# A nanobody against the RRM domain of ESRP2

The surface we are looking at is a stretch of beta sheet, with an exposed strand edge, neighbouring loops and part of a helix. It belongs to an RNA recognition motif (RRM) of human epithelial splicing regulatory protein 2, and the binder that covers it is a nanobody. All the structures and outcomes here are computed predictions, so real binding may differ.

The target: DCVRLRGLPYTATIEDILSFLGEAAADIRPHGVHMVLNQQGRPSGDAFIQMTSAERALAAAQRCHKKVMKERYVEVVPCST

The starting nanobody: QVQLVETGGGLVQPGGSLRLSCTASGFTFGDYSMNWVRQAPGKGLEWLSSISDDGGTTTYADSVKGRFTISRDNAKNTLYLQMNSLQPDDTAVYFCARGESYENGIILEYWGQGTQVTVSS

Predicted structure:
Amino acid sequence: DCVRLRGLPYTATIEDILSFLGEAAADIRPHGVHMVLNQQGRPSGDAFIQMTSAERALAAAQRCHKKVMKERYVEVVPCST
Amino acid sequence: QVQLVETGGGLVQPGGSLRLSCTASGFTFGDYSMNWVRQAPGKGLEWLSSISDDGGTTTYADSVKGRFTISRDNAKNTLYLQMNSLQPDDTAVYFCARGESYENGIILEYWGQGTQVTVSS
Repeated sequence: DCVRLRGLPYTATIEDILSFLGEAAADIRPHGVHMVLNQQGRPSGDAFIQMTSAERALAAAQRCHKKVMKERYVEVVPCST
Repeated sequence: QVQLVETGGGLVQPGGSLRLSCTASGFTFGDYSMNWVRQAPGKGLEWLSSISDDGGTTTYADSVKGRFTISRDNAKNTLYLQMNSLQPDDTAVYFCARGESYENGIILEYWGQGTQVTVSS
């Protein structure tokens, strides 16, 4: 029921992620934005987005995969939790 | 429903101090390690500090070590960050977070809305 975002700009905020997802952001579960930090405590470029269903996760990936955020292409792929 | 609410932010002069609080509900607070992270304008998230479930182990990022102190009161479901010797570079939104280890790093599963700290003359 999730998608994995890869290639996020290291300056991406939660709001940037929601804006990037657009209409798909309405399908995110409560507390569904999970940011990933590396060993130095800095952004890894990954995030996991918990969606309300596998169908919504697939739709989000299809709509958003390789769209641009802050001059970077962001990969959006379905994942399992 | 898990909820984390940060308070205690505000405007402070360089060299000043603030104490942030985070009130947790919707889970057994004392079973989880907790973290403070921040995001400065135009910058990415920065992990600051972690504290173990019982409070016995604390860790800090080099950027705040010696100036910030994490603590918790499990009876009150509250996490704290004492911030001393604040400088303009500490200006950010500060979040408390519950996270888990992931791929040699940490995944932040739950966090609050954040509280703004502004350090300015």

Numbering runs sequentially along each chain, without an antibody scheme.

In the starting model, the binder's CDR3 loop lies along the target strand from V33 to L37 and reaches over to target F48. The binder's framework also takes part: L45 rests on target M35 and L37, W111 on I14 and M35, and W47 on G41. Each design is compared with the parent sequence, meaning the best one so far.

## CDR3 along the target strand

We begin with I106V. Binder I106 shares a backbone hydrogen bond with target L37. The design is predicted to bind more weakly, and the model cannot place it with confidence. Valine has the same backbone groups, so the lost methylene may matter for packing or loop shape.

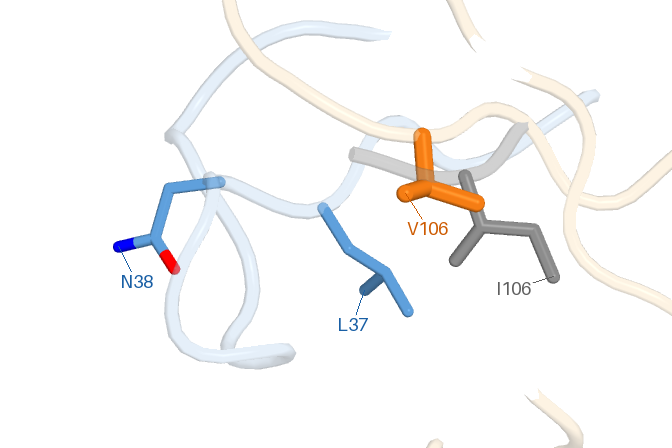
I106V beside target L37 and N38, with the old side chain gray, the new one orange and target residues blue. Only one of the repeated predictions is pictured each time, with dashes for its possible hydrogen bonds; a bond that most other predictions lack is treated as absent in the text.

Binder E109 lies against target H34, and E109Y exchanges its acid group for an aromatic ring. This comes out behind in the prediction. There is no dependable pose to inspect, but a rigid ring may fit poorly beside the histidine.

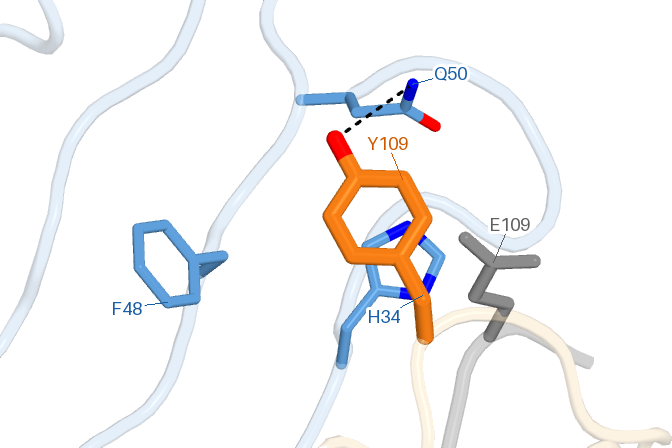
E109Y with target H34, F48 and Q50.

G105A adds a methyl group where the binder just grazes target L37, N38 and Q39. The modelled interface deteriorates, and its geometry becomes uncertain. Glycine allows tight approaches and unusual backbone angles, and the loop may need either.

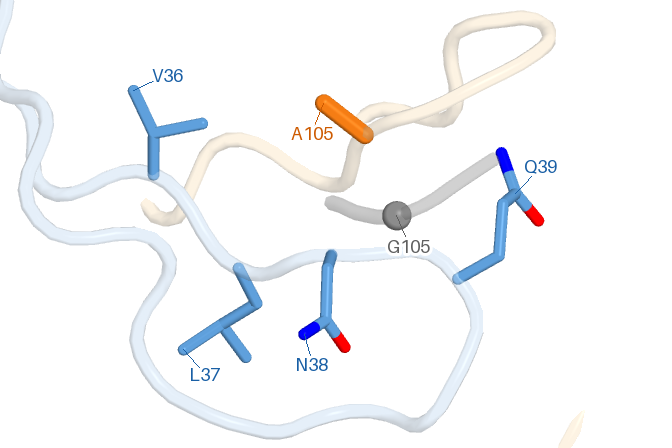
G105A with target V36, L37, N38 and Q39.

Now take N104T and L108H together. Binder N104 touches target Q39, while L108 rests on target L37 and hydrogen bonds with M35, backbone to backbone. By the model, this design is less likely to bind, and it has no settled placement. A polar histidine may suit that hydrophobic contact poorly, though either substitution could be responsible.

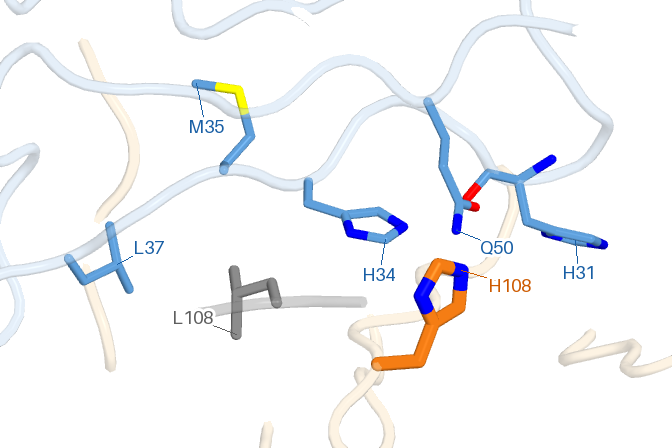
L108H, laid onto the parent's pose, with target H31, H34, M35, L37 and Q50.

## CDR2 and the face of the sheet

T57S removes a methyl group from a binder CDR2 residue that has no consistent contact with the target. The prediction is essentially unchanged. Serine makes no steady contact either, which probably explains it, and the parent sequence keeps T57.

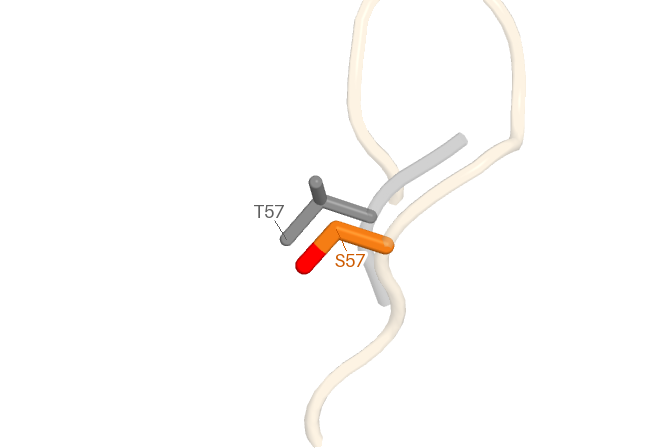
T57S, with no target residue near enough to draw.

Back in CDR3, E103W puts a large ring at another position without a steady partner. The substitution is predicted to impair binding, and leaves the pose in doubt. The contacts do not tell us why.

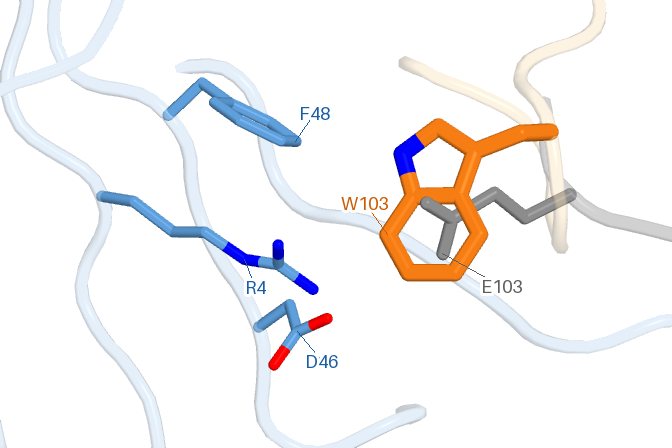
E103W with target R4, D46 and F48.

Binder Y102 sits against target V36 and F48, and Y102R gives it a flexible, positively charged side chain. This design comes out behind, with no reliable modelled complex. Arginine is plausibly a poor substitute for a ring on this hydrophobic patch, especially with target R4 nearby.

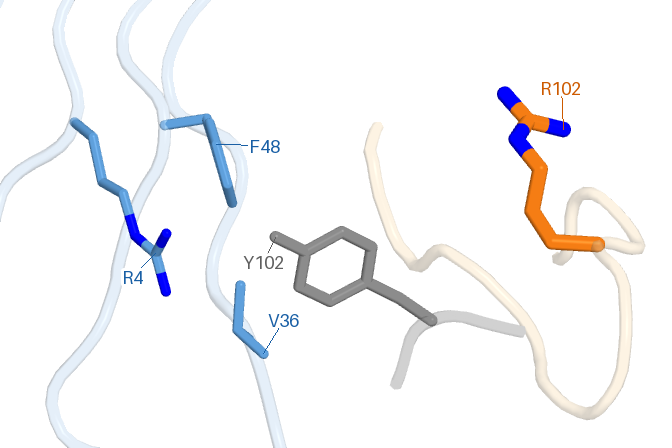
Y102R, laid onto the parent's pose, with target R4, V36 and F48.

Y102Q offers the same target pair, V36 and F48, a neutral amide. The model predicts weaker binding and cannot settle on a pose. Since glutamine carries no charge, losing tyrosine's packing is the likelier common cause.

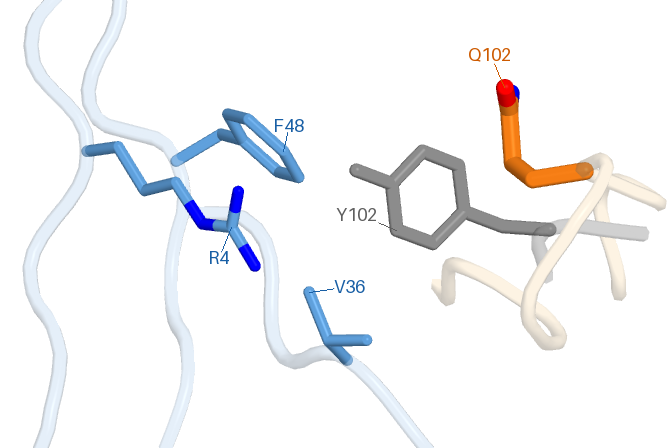
Y102Q with target R4, V36 and F48.

Next, G105F and L108F bring in two phenylalanines. The binder's glycine skims target L37 through Q39, and its leucine meets target M35 and L37. The modelled interface deteriorates, and the new contacts cannot be trusted. Crowding at 105 would fit what we saw with alanine, but we cannot separate the two substitutions.

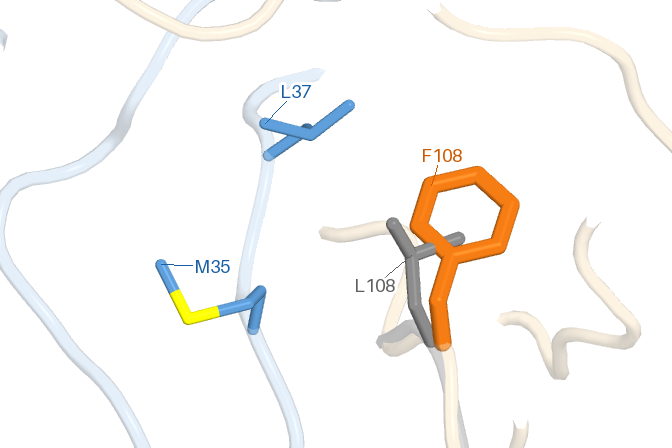
L108F with target M35 and L37.

Y102W enlarges the ring that lies on target V36 and F48, and comes with E103L, at a position lacking steady contact. The pair is predicted to impair binding, with no clear placement for the nanobody. The patch may prefer tyrosine's particular shape, or the loop may need its polar glutamate.

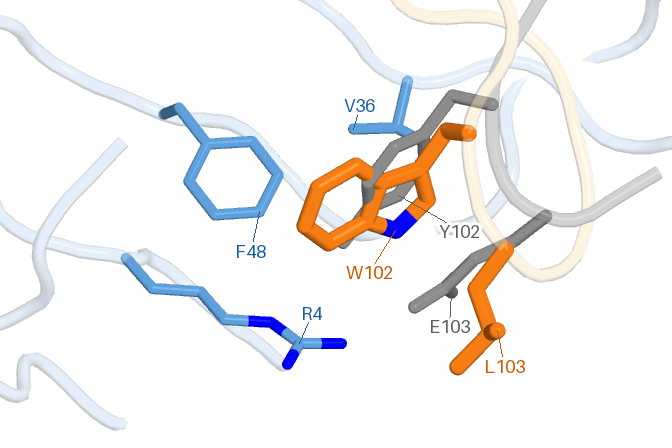
Y102W and E103L with target R4, V36 and F48.

## Around target H34, and out to CDR2

E109R reverses the charge of the binder residue lying against target H34. This design is predicted to bind far more tightly, and it becomes the parent sequence. R109 still rests on H34, so the contacts alone do not explain so large a gain. Tyrosine also removed the negative charge, which suggests that arginine supplies something of its own, perhaps positive charge or hydrogen bond donors on a long, flexible arm.

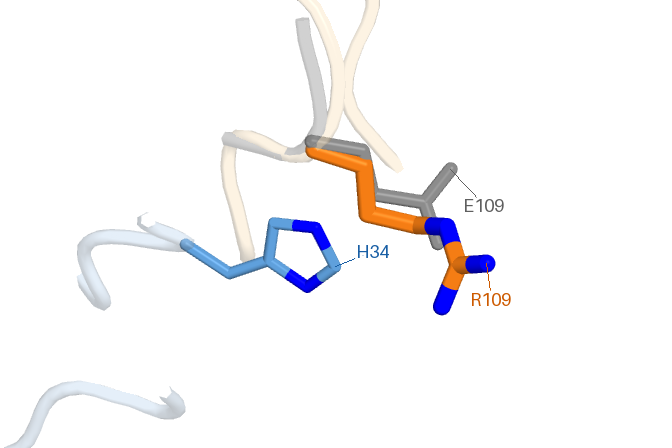
E109R with target H34.

With R109 in place, D54S removes a charge from CDR2, at a residue with no regular target contact. It comes out behind in the prediction, so D54 stays. Serine finds no partner either, and the interface offers no explanation.

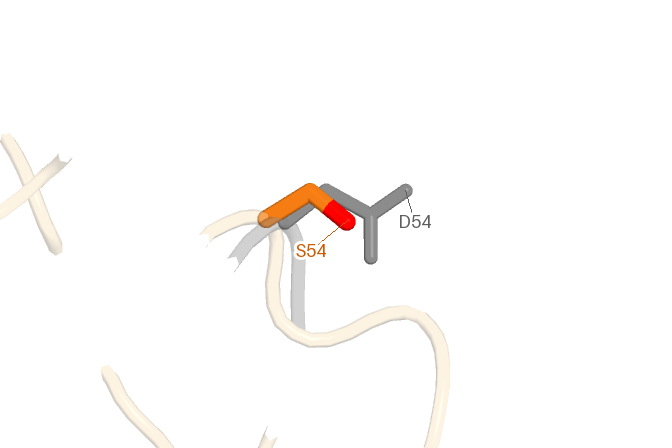
D54S, with no target residue near enough to draw.

## The strand edge at target M35 and L37

L108A shortens the binder residue that covers target L37 and pairs with the backbone of M35. The design is far less likely to bind, by the model, and its pose is unresolved. Alanine can make the same backbone bond, so this single substitution points to the leucine side chain, probably through its hydrophobic packing.

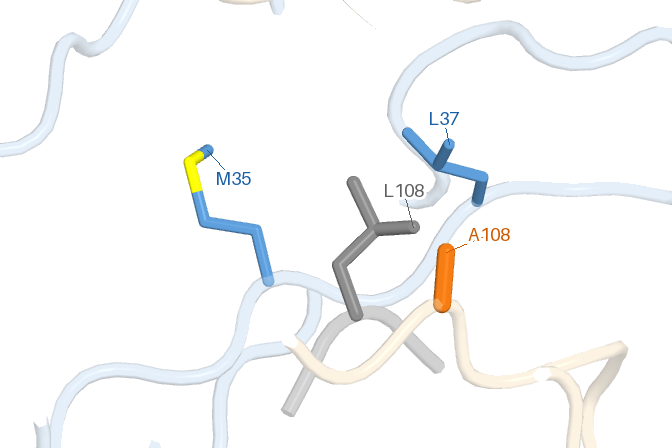
L108A with target M35 and L37.

I107W and L108W enlarge that position and its neighbour. Binder I107 nestles among target H34, V36 and F48, while L108 lies on target L37. The modelled interface deteriorates sharply, leaving no credible arrangement. Two bulky rings may keep the strands from pairing, although neither is tested alone.

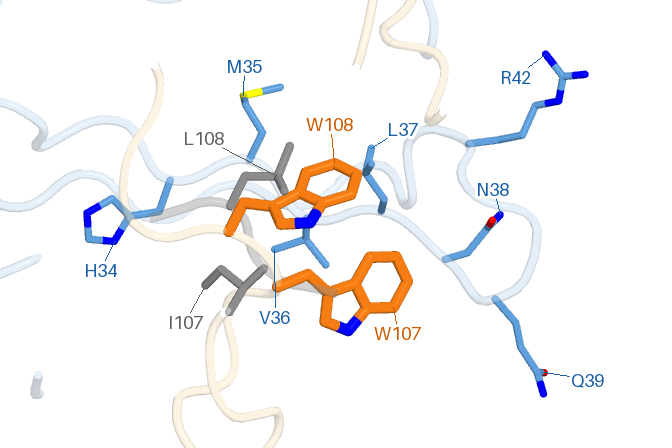
I107W and L108W, laid onto the parent's pose, with target H34 through Q39 and R42.

## The first half of CDR3

G99A adds a methyl group near the base of the binder's loop, where the glycine has no steady target contact. This design comes out ahead in the prediction, and A99 joins R109 in the parent sequence. Alanine gains no lasting contact, so the effect is presumably indirect, perhaps a less flexible loop.

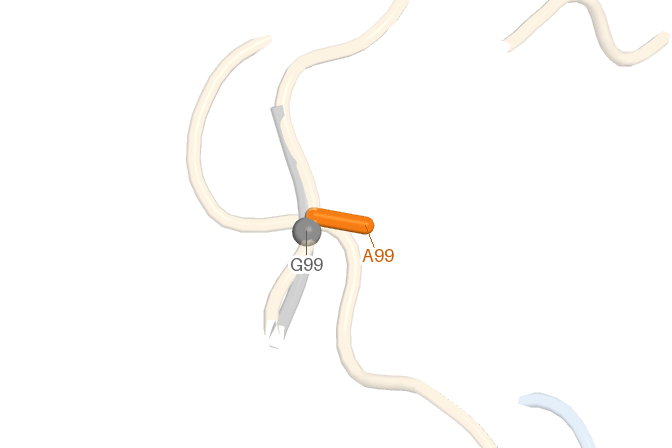
G99A, with no target residue near enough to draw.

S101P and N104D arrive together. Binder S101 has no consistent partner, and N104 leans on target Q39. The modelled interface improves, and both are carried forward. P101 still has no steady contact, and D104 only brushes Q39. Proline may brace the loop, or aspartate may favor its turn, but neither can take the credit alone.

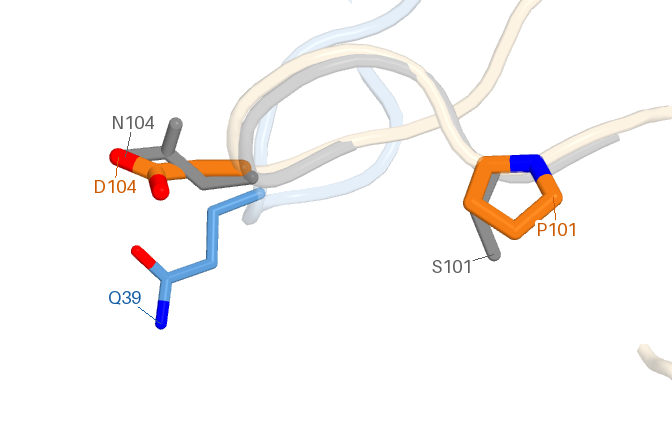
S101P and N104D with target Q39.

## The whole interface

The best design overall carries G99A, S101P, N104D and E109R, and is predicted to bind far more tightly than the starting nanobody.

Its sequence: QVQLVETGGGLVQPGGSLRLSCTASGFTFGDYSMNWVRQAPGKGLEWLSSISDDGGTTTYADSVKGRFTISRDNAKNTLYLQMNSLQPDDTAVYFCARAEPYEDGIILRYWGQGTQVTVSS

The model is confident in this interface. The backbone pairing along the strand remains, and binder R109 now hydrogen bonds to target H34. In the framework, binder E46 forms a salt bridge with target R42, while binder Q39 and W111 hydrogen bond to the backbone of target A12 and V33, respectively.

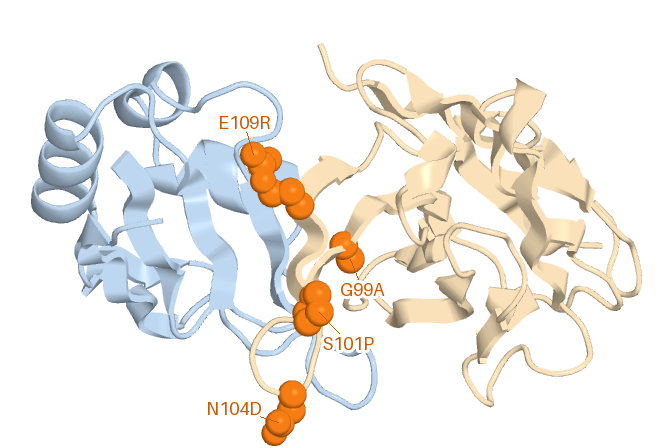
The final complex, with the target pale blue, the binder pale orange and the side chains changed by G99A, S101P, N104D and E109R as orange spheres.

So what does this target want? The predictions favor a CDR3 that pairs with the backbone of target M35 and L37 and carries medium-sized, branched hydrophobic side chains: I106 and L108 against target L37, and I107 against H34, V36 and F48. They favor tyrosine at binder position 102, over target V36 and F48, and above all arginine at 109, beside target H34. Around this core, binder L45 and W111 cover target M35, W47 meets target G41, and V2 and Y110 meet target H31.

Within the binder's loop, the predictions prefer alanine at 99, proline at 101 together with aspartate at 104, and glycine kept at 105. They argue against trimming 106 or 108, loading the paired strand with bulky rings, or putting arginine or glutamine at 102 or tyrosine at 109. They also disfavor a hydrophobic residue at 103 and serine at 54, even though neither position steadily touches the target.